The target was a DUF4258 domain-containing protein from Cyanophyceae: MNSAEKSALIVELAQLGIKHTPEKIVKIAKQADGKIVFLEEGNSDSGLQHILKEHSLEFADQGIKQNQIPDVIITALTEGKMIGYQGRKKTRIIYEVNFNGKTHYIALTVSDNGYIVGANPRTYP

The starting design was a 68-residue minibinder: DEDDEITPAEVEKILKYFKKKSPKRYKELKKLIKEHPPAALEVLIEILDNPDDGFAIFDMMMAKVKNQ

The two are predicted to dock like this:
């Protein structure tokens, strides 16, 4: 995604009235159904910094380097296949995605407004 | 639906973690439990099912509750 495409989606977020911090957006994309999903830098409690704190070693064990974690998250949400749910509610979706020539399983919670709340890799479907 | 149950021990574990790590969220969670037990149950189950993201999940769900 180029800088102009990223900027256009951020403008669209603002036009929709979606709370966001534009200078902190690491990745943004539009899903097939038109929903904008975005990953912010965040802090120790949420967003990319939190995902790195909790899961960077697990991603690395699967061949996903720390600087690739934002990319695999966005690829899962835009190109991945929904194969199930993690937990008792239908809010944490397991995506099957091909990345770096391997099949990965990534569980993702995305808020109704598109904020990427949390992500964890899985070693199985 | 069917497994929307949580034990007092599980609730206490979540409350202790919130109290230690985020007193502001702890107060909000205690208030939710007292004032709206069905909504609190949904929040607690989500946290139990994905404990590594507990604060992010709490914040997402509280924003939803406040906008209703």
């Amino acid at each position: 995604m180029n800088s102009a495409e990223k900027s256009a989606l951020i403008v669209e977020l603002a036009q929709l009235g979606i709370k966001h911090t534009p200078e902190k957006i690491v990745k943004i994309a539009k899903q097939a159904d038109g929903k904008i999903v975005f990953l912010e830098e965040g802090n120790s409690d949420s967003g990319l910094q939190h995902i790195l704190k909790e899961h960077s070693l697990e991603f690395a064990d699967q061949g996903i380097k720390q600087n690739q974690i934002p990319d695999v998250i966005i690829t899962a949400l835009t190109e991945g296949k929904m194969i199930g749910y993690q937990g008792r509610k239908k809010t944490r979706i397991i995506y099957e995605v091909n990345f770096n020539g391997k099949t990965h399983y990534i569980a993702l919670t995305v808020s109704d407004n598109g904020y990427i709340v949390g992500a964890n890799p899985r070693t199985y479907p | 639906d069917e497994d929307d149950e949580i034990t007092p021990a599980e609730v206490e574990k979540i409350l202790k973690y919130f109290k230690k790590k985020s007193p502001k969220r702890y107060k909000e969670l205690k208030k939710l439990i007292k004032e709206h037990p069905p909504a609190a149950l949904e929040v607690l189950i989500e946290i139990l099912d994905n404990p590594d993201d507990g604060f992010a999940i709490f914040d997402m769900m509280m924003a939803k509750v406040k906008n209703q």

The site on the target comprised helical residues H50, E54, H55 and E58, strand residues Q86, R92, T109 and V117 to A119, and loop residues including D45, S46, G87 to K89, T91, S111 and D112. All structures and outcomes described here were computed, and none was measured. Each trial altered the best design so far, the incumbent, which was replaced only when the prediction improved.

## Trial 1: A56P

A56, in the binder's fourth helix, rested against target S46 and V117. With A56P in place, predicted binding was far stronger than for the starting design, and the change was kept. Proline lay against target D45 and H50 instead, while binder D53 gained a hydrogen bond to target H55 and binder E46 stopped packing against T91. The rigid ring may have steadied the helix's beginning and positioned the preceding loop.

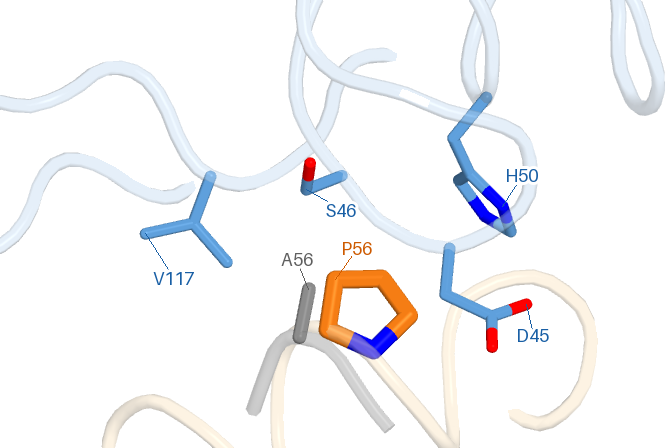
A56P with target D45, S46, H50 and V117; the old side chain is gray, the new one orange and the target's residues blue. Each close-up shows one of several predicted models, with close polar atoms joined by dashes; a bond that most other predictions lack is treated as absent in the text.

## Trial 2: N50F

Binder loop residue N50 hydrogen-bonded to target Q86 and leaned on R92. With N50F, affinity was expected to increase, and this design became the incumbent. Phenylalanine covered target Q86, G87 and R92, and binder E46 again packed against T91, although a salt bridge from binder E42 to K89 disappeared. The ring's broader coverage probably outweighed the lost polar bonds.

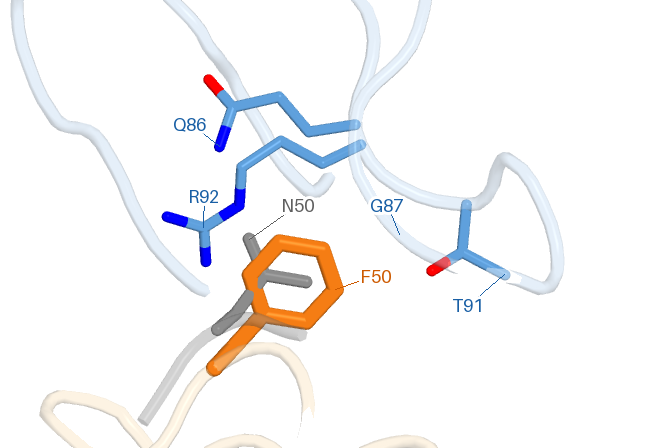
N50F with target Q86, G87, T91 and R92.

## Trial 3: E46D/D52E

E46, in the binder's third helix, touched target K89 and hydrogen-bonded to T91. Binder loop residue D52 lay against target E54 and H55, its backbone bonded to H50. Predicted affinity worsened, and the pair was discarded. The shorter D46 no longer reached K89, E52 left E54, and binder K64 lost its salt bridge to target D112. Either change could have been responsible.

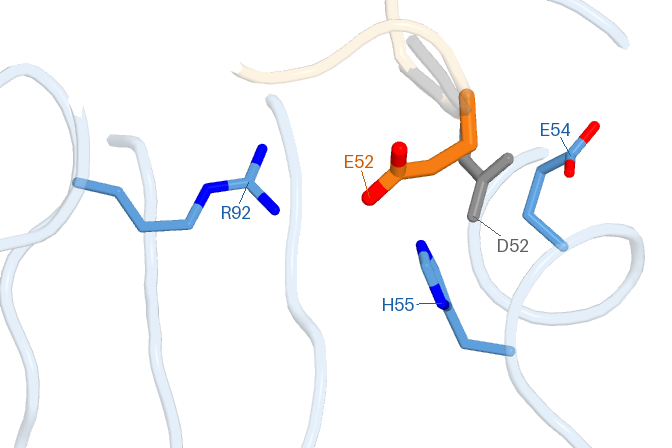
D52E with target E54, H55 and R92.

## Trial 4: R25K

R25, in the binder's second helix, lay against target D45 and formed a salt bridge with it. With R25K, modelled binding was weaker than for the incumbent. Lysine only grazed D45, suggesting that the pairing needed arginine's reach and broad guanidinium group as well as its charge.

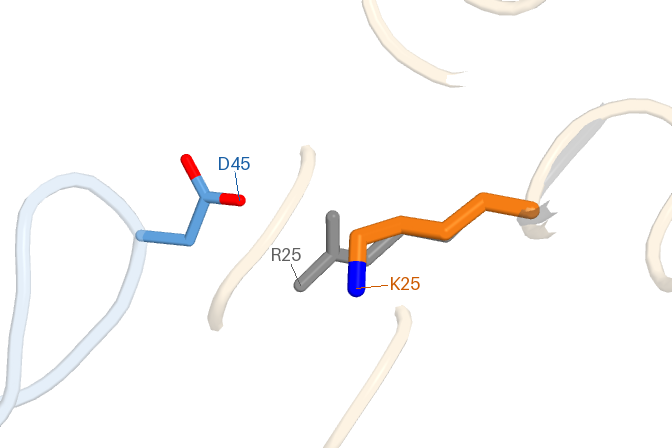
R25K with target D45.

## Trial 5: L48A/F55P

L48, in the binder's third helix, hardly met target R88, while F55, in the fourth, rested on target D45. Affinity was predicted to increase, and both changes were carried forward. The new residues had the same partners, but binder E10 gained a salt bridge to R88 and binder E46 drew away from K89. A second proline may have stiffened the start of the helix, although neither change was tested alone.

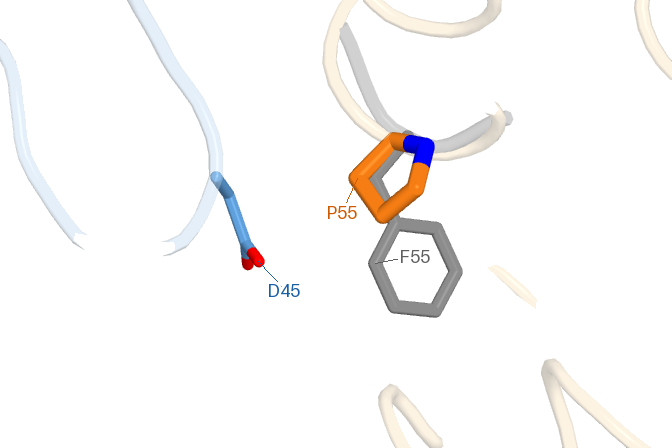
F55P with target D45.

## Trial 6: E5K

E5, in the binder's N-terminal loop, hydrogen-bonded to target R88 through its backbone. Computed affinity was maintained, so the incumbent stood. Lysine made the same backbone bond, which probably explains why reversing the charge mattered little.

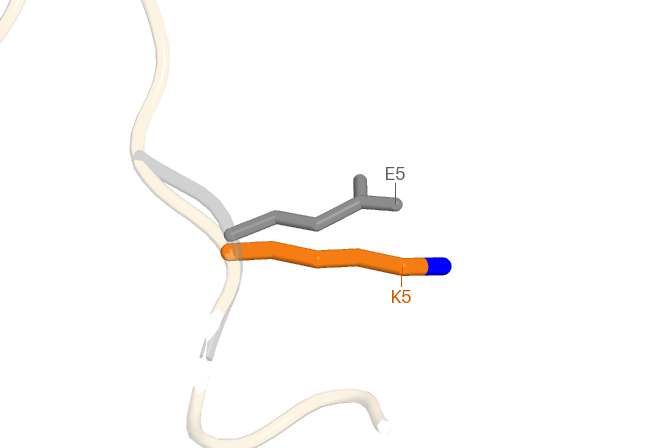
E5K, with no target residue close enough to be drawn.

## Trial 7: F50W

Binder F50 covered target Q86, G87 and R92. With tryptophan in its place, predicted binding was weaker than for the incumbent. W50 touched the same residues and binder E46 regained K89, so the contacts did not explain the decline. The larger ring may have fitted less comfortably.

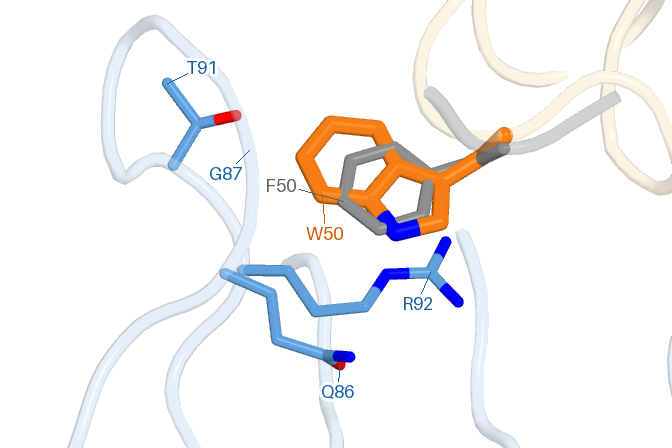
F50W with target Q86, G87, T91 and R92.

## Trial 8: D3S/D4A

In the binder's N-terminal loop, D3 lay against target R88 and D4 formed a salt bridge with K89. Affinity was expected to stay about the same. Serine still touched R88, whereas alanine lost the bridge and merely brushed R88. These charges appeared to contribute little, perhaps because they were exposed to solvent.

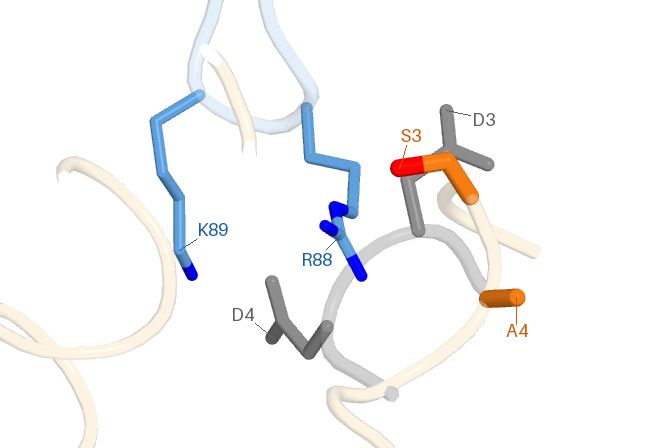
D3S/D4A with target R88 and K89.

## Trial 9: D3E

Binder D3, resting on target R88, was lengthened to glutamate. Predicted affinity held steady. E3 only skimmed target R88 and K89, again suggesting that this contact was dispensable.

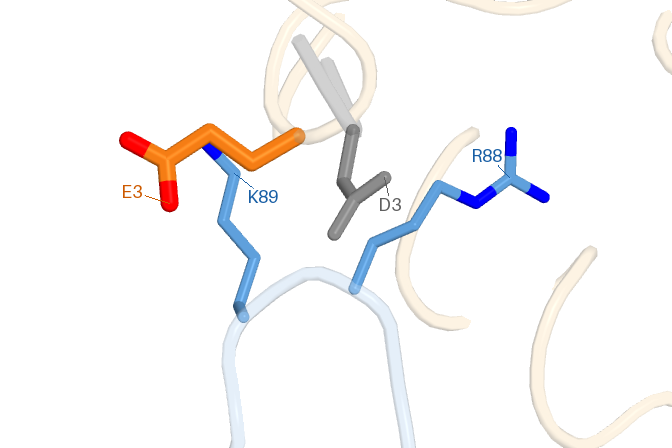
D3E with target R88 and K89.

## Trial 10: A48G

Binder A48 had only marginal contact with target R88. With A48G in place, modelled binding was about the same as for the incumbent. Glycine remained just as peripheral, so the methyl group had probably offered the interface little.

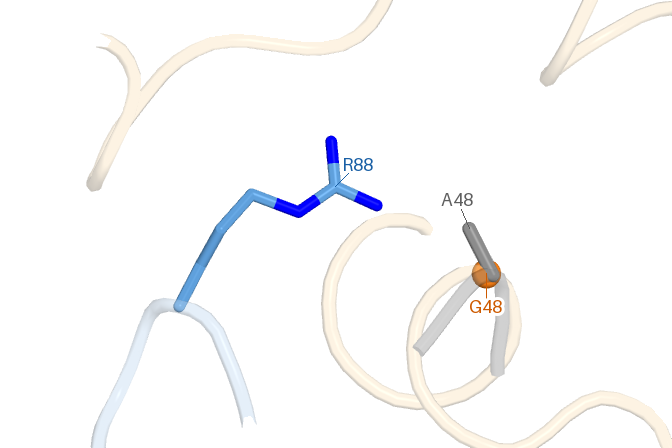
A48G with target R88.

## Trial 11: F50Q

Glutamine replaced binder F50, the ring lying over target Q86, G87 and R92. Affinity was predicted to stay put. Q50 hydrogen-bonded to both the side chain and backbone of Q86 and still leaned on R92, while binder E46 regained K89. Polar bonds apparently compensated for the ring, with glutamine reaching further than the original asparagine without tryptophan's bulk.

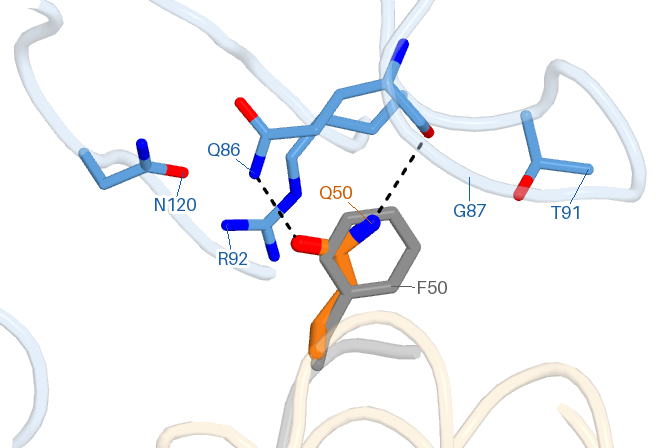
F50Q with target Q86, G87, T91, R92 and N120.

## Trial 12: D3E/D52S

Binder D3 touched target R88, while binder D52 bonded to target H50 through its backbone and lay against H55, near the like charges of E54 and E58. Computed affinity was essentially unchanged. E3 grazed the target loop from R88 to K90, and S52 kept the backbone bond and added a hydrogen bond to H55. Since D3E alone had been neutral, relieving the repulsion seemed to bring no net gain.

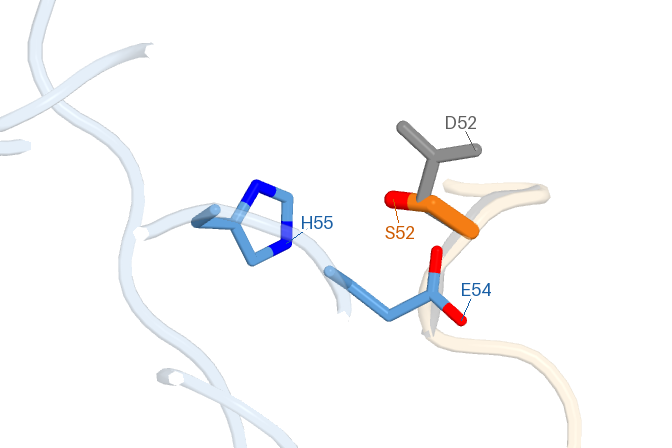
D52S with target E54 and H55.

## Trial 13: R25L/I45A

Binder R25 paired with target D45, and I45, in the binder's third helix, lay against target R88 and K89. With both changes in place, predicted binding was weaker than for the incumbent. Leucine made no lasting contact, and alanine scarcely reached either basic residue. Losing the arginine might have sufficed, given R25K, so the share of I45A remained uncertain.

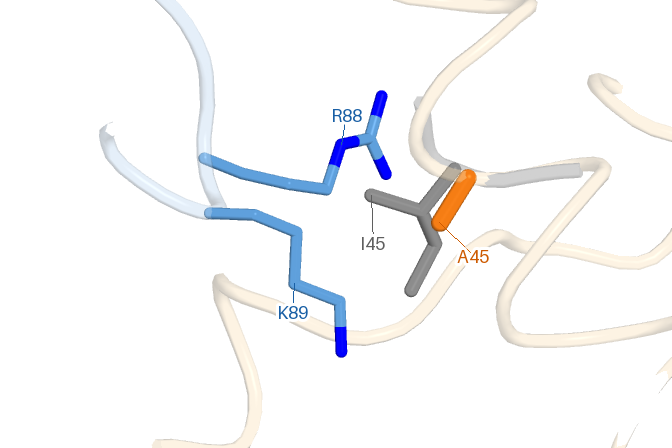
I45A with target R88 and K89.

## Trial 14: D49S

D49, in the binder's third helix, lay against target G87 and R88, forming a salt bridge with R88 and a hydrogen bond to its backbone. With D49S, affinity was expected to remain about level. Serine kept the G87 contact and the bond to the backbone, which suggested that the salt bridge was not essential.

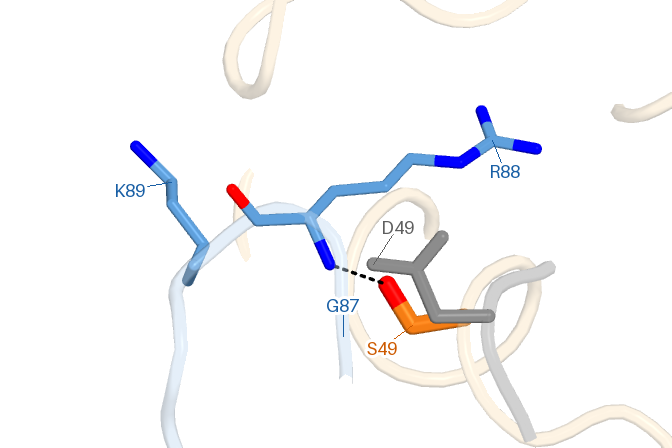
D49S with target G87, R88 and K89.

## Trial 15: D49E

Binder D49, seated against target G87 and R88, was next extended by one methylene group. Predicted affinity worsened greatly. Glutamate retained every interaction of aspartate, so the contacts alone offered no explanation. Because serine had been tolerated, the likeliest inference was that only a short side chain could meet the R88 backbone without strain.

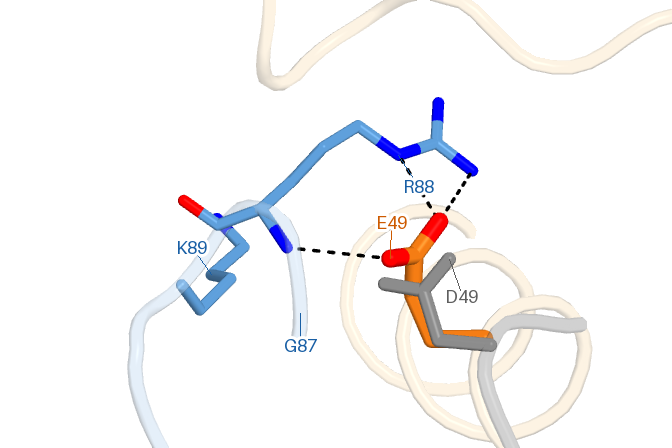
D49E with target G87, R88 and K89.

## Trial 16: E5K/E42D

Binder E5 bonded to target R88 through its backbone, while E42, in the binder's third helix, had no persistent partner. With the pair in place, modelled binding was about the same as for the incumbent. K5 kept the backbone bond, and D42 formed a salt bridge with target K89. As in trial 8, pairing with this lysine appeared to matter little.

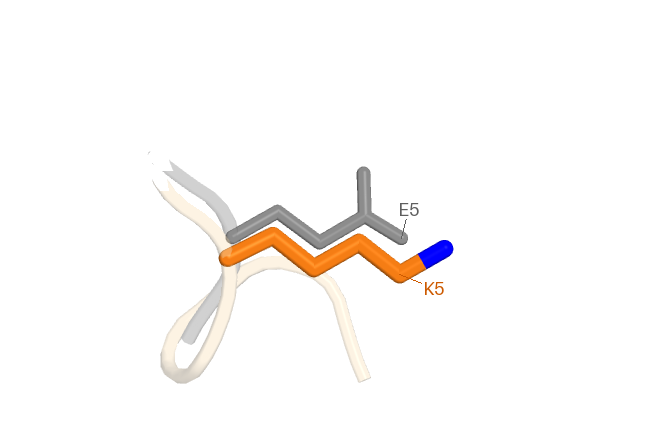
E5K, with no target residue near enough to appear.

## Trial 17: D53E

Binder loop residue D53 hydrogen-bonded to target H50 and H55 and formed a salt bridge with R92. With D53E, affinity was predicted to fall sharply. Glutamate kept H55 and R92 but lost H50. The shorter aspartate probably placed its carboxylate where all these partners could be satisfied at once.

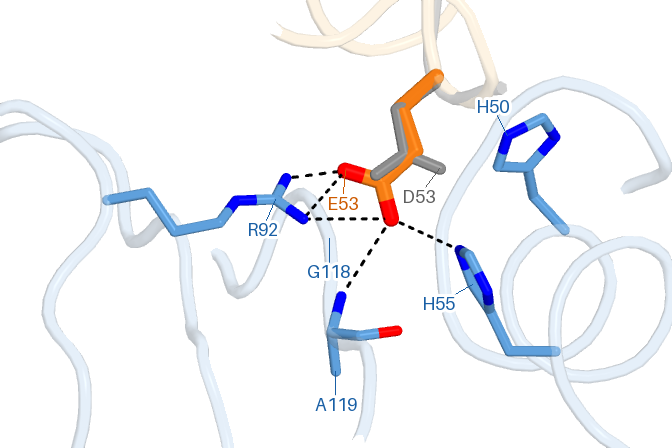
D53E with target H50, H55, R92, G118 and A119.

## Trial 18: I45Q/F50Q

Binder I45 rested on target R88 and K89, and binder F50 on Q86, G87 and R92. Computed affinity worsened. Q45 retained only K89, while Q50 touched R92 and bonded to target N120. Binder D49 shifted from packing on R88 toward K89 and T91, and binder D4 and E46 lost their bonds to K89 and T91, respectively. F50Q alone had been neutral, which implicated the loss of isoleucine's hydrophobic surface, although the changes may have interacted.

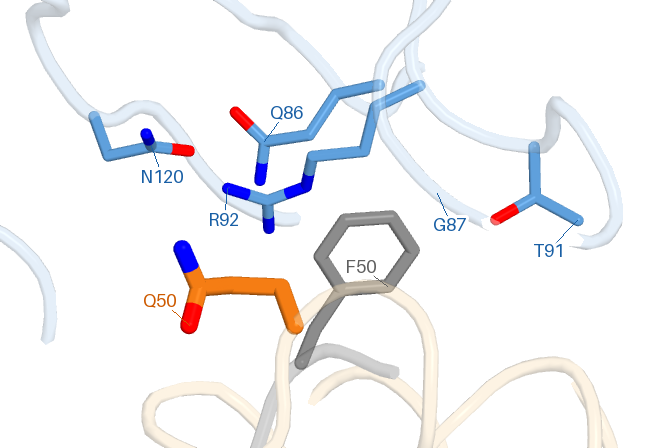
F50Q with target Q86, G87, T91, R92 and N120.

## Trial 19: I57Q

I57, in the binder's fourth helix, only lightly touched target R92 and V117. With I57Q in place, predicted binding was far weaker than for the incumbent. Glutamine made similarly faint contacts, now including target T109, which did not account for so large a drop. A polar amide may have been poorly solvated there, or isoleucine may have supported the binder's own fold.

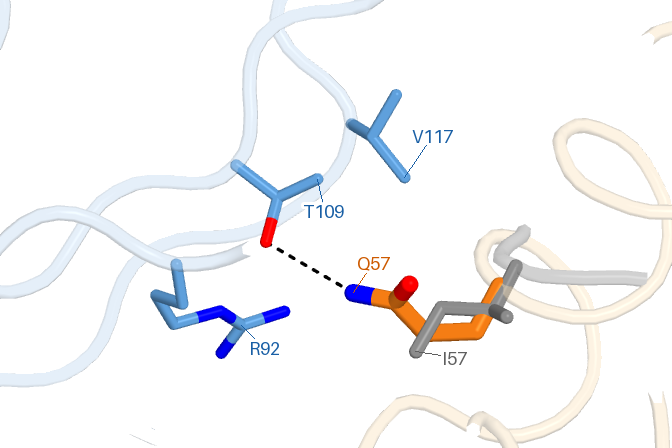
I57Q with target R92, T109 and V117.

## What the predictions favored

The best design came from trial 5 and carried L48A/N50F/F55P/A56P. Its interface was modelled with confidence, and its predicted binding was far stronger than that of the starting design.

Its sequence was: DEDDEITPAEVEKILKYFKKKSPKRYKELKKLIKEHPPAALEVLIEIADFPDDGPPIFDMMMAKVKNQ

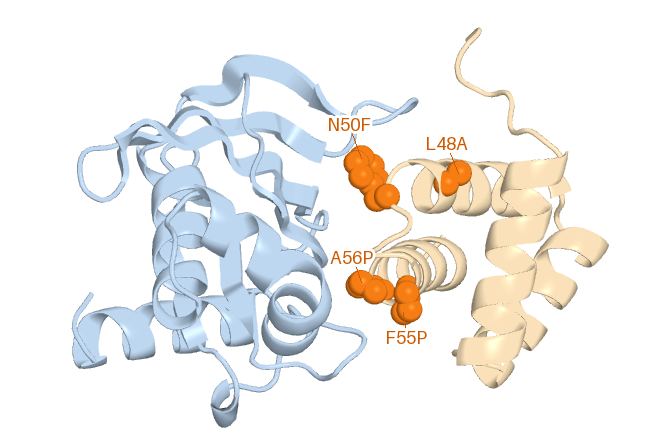
The final complex, with the target pale blue, the binder pale orange and side chains that differ from the start as orange spheres.

The predictions favored a binder with proline at 56, against target D45 and H50, and aspartate at 53, among target H50, H55 and R92. They also favored arginine at 25 to pair with target D45, a short aspartate or serine at 49 against the R88 backbone, and phenylalanine or glutamine at 50 over target Q86 and R92. Isoleucine was preferred at 57 and probably at 45. Alanine at 48 and proline at 55 were favored as a pair. Binder M60, on target T109, S111 and V117, and binder K64, paired with D112, completed the interface but were never varied.

Charges at binder positions 3 to 5 and extra salt bridges to target K89 made little predicted difference. The changes to avoid were chiefly glutamate at 49 or 53 and glutamine at 57, followed by lysine at 25 and tryptophan at 50. At the closely fitted positions, the predictions depended on side-chain length and shape even when charge was conserved.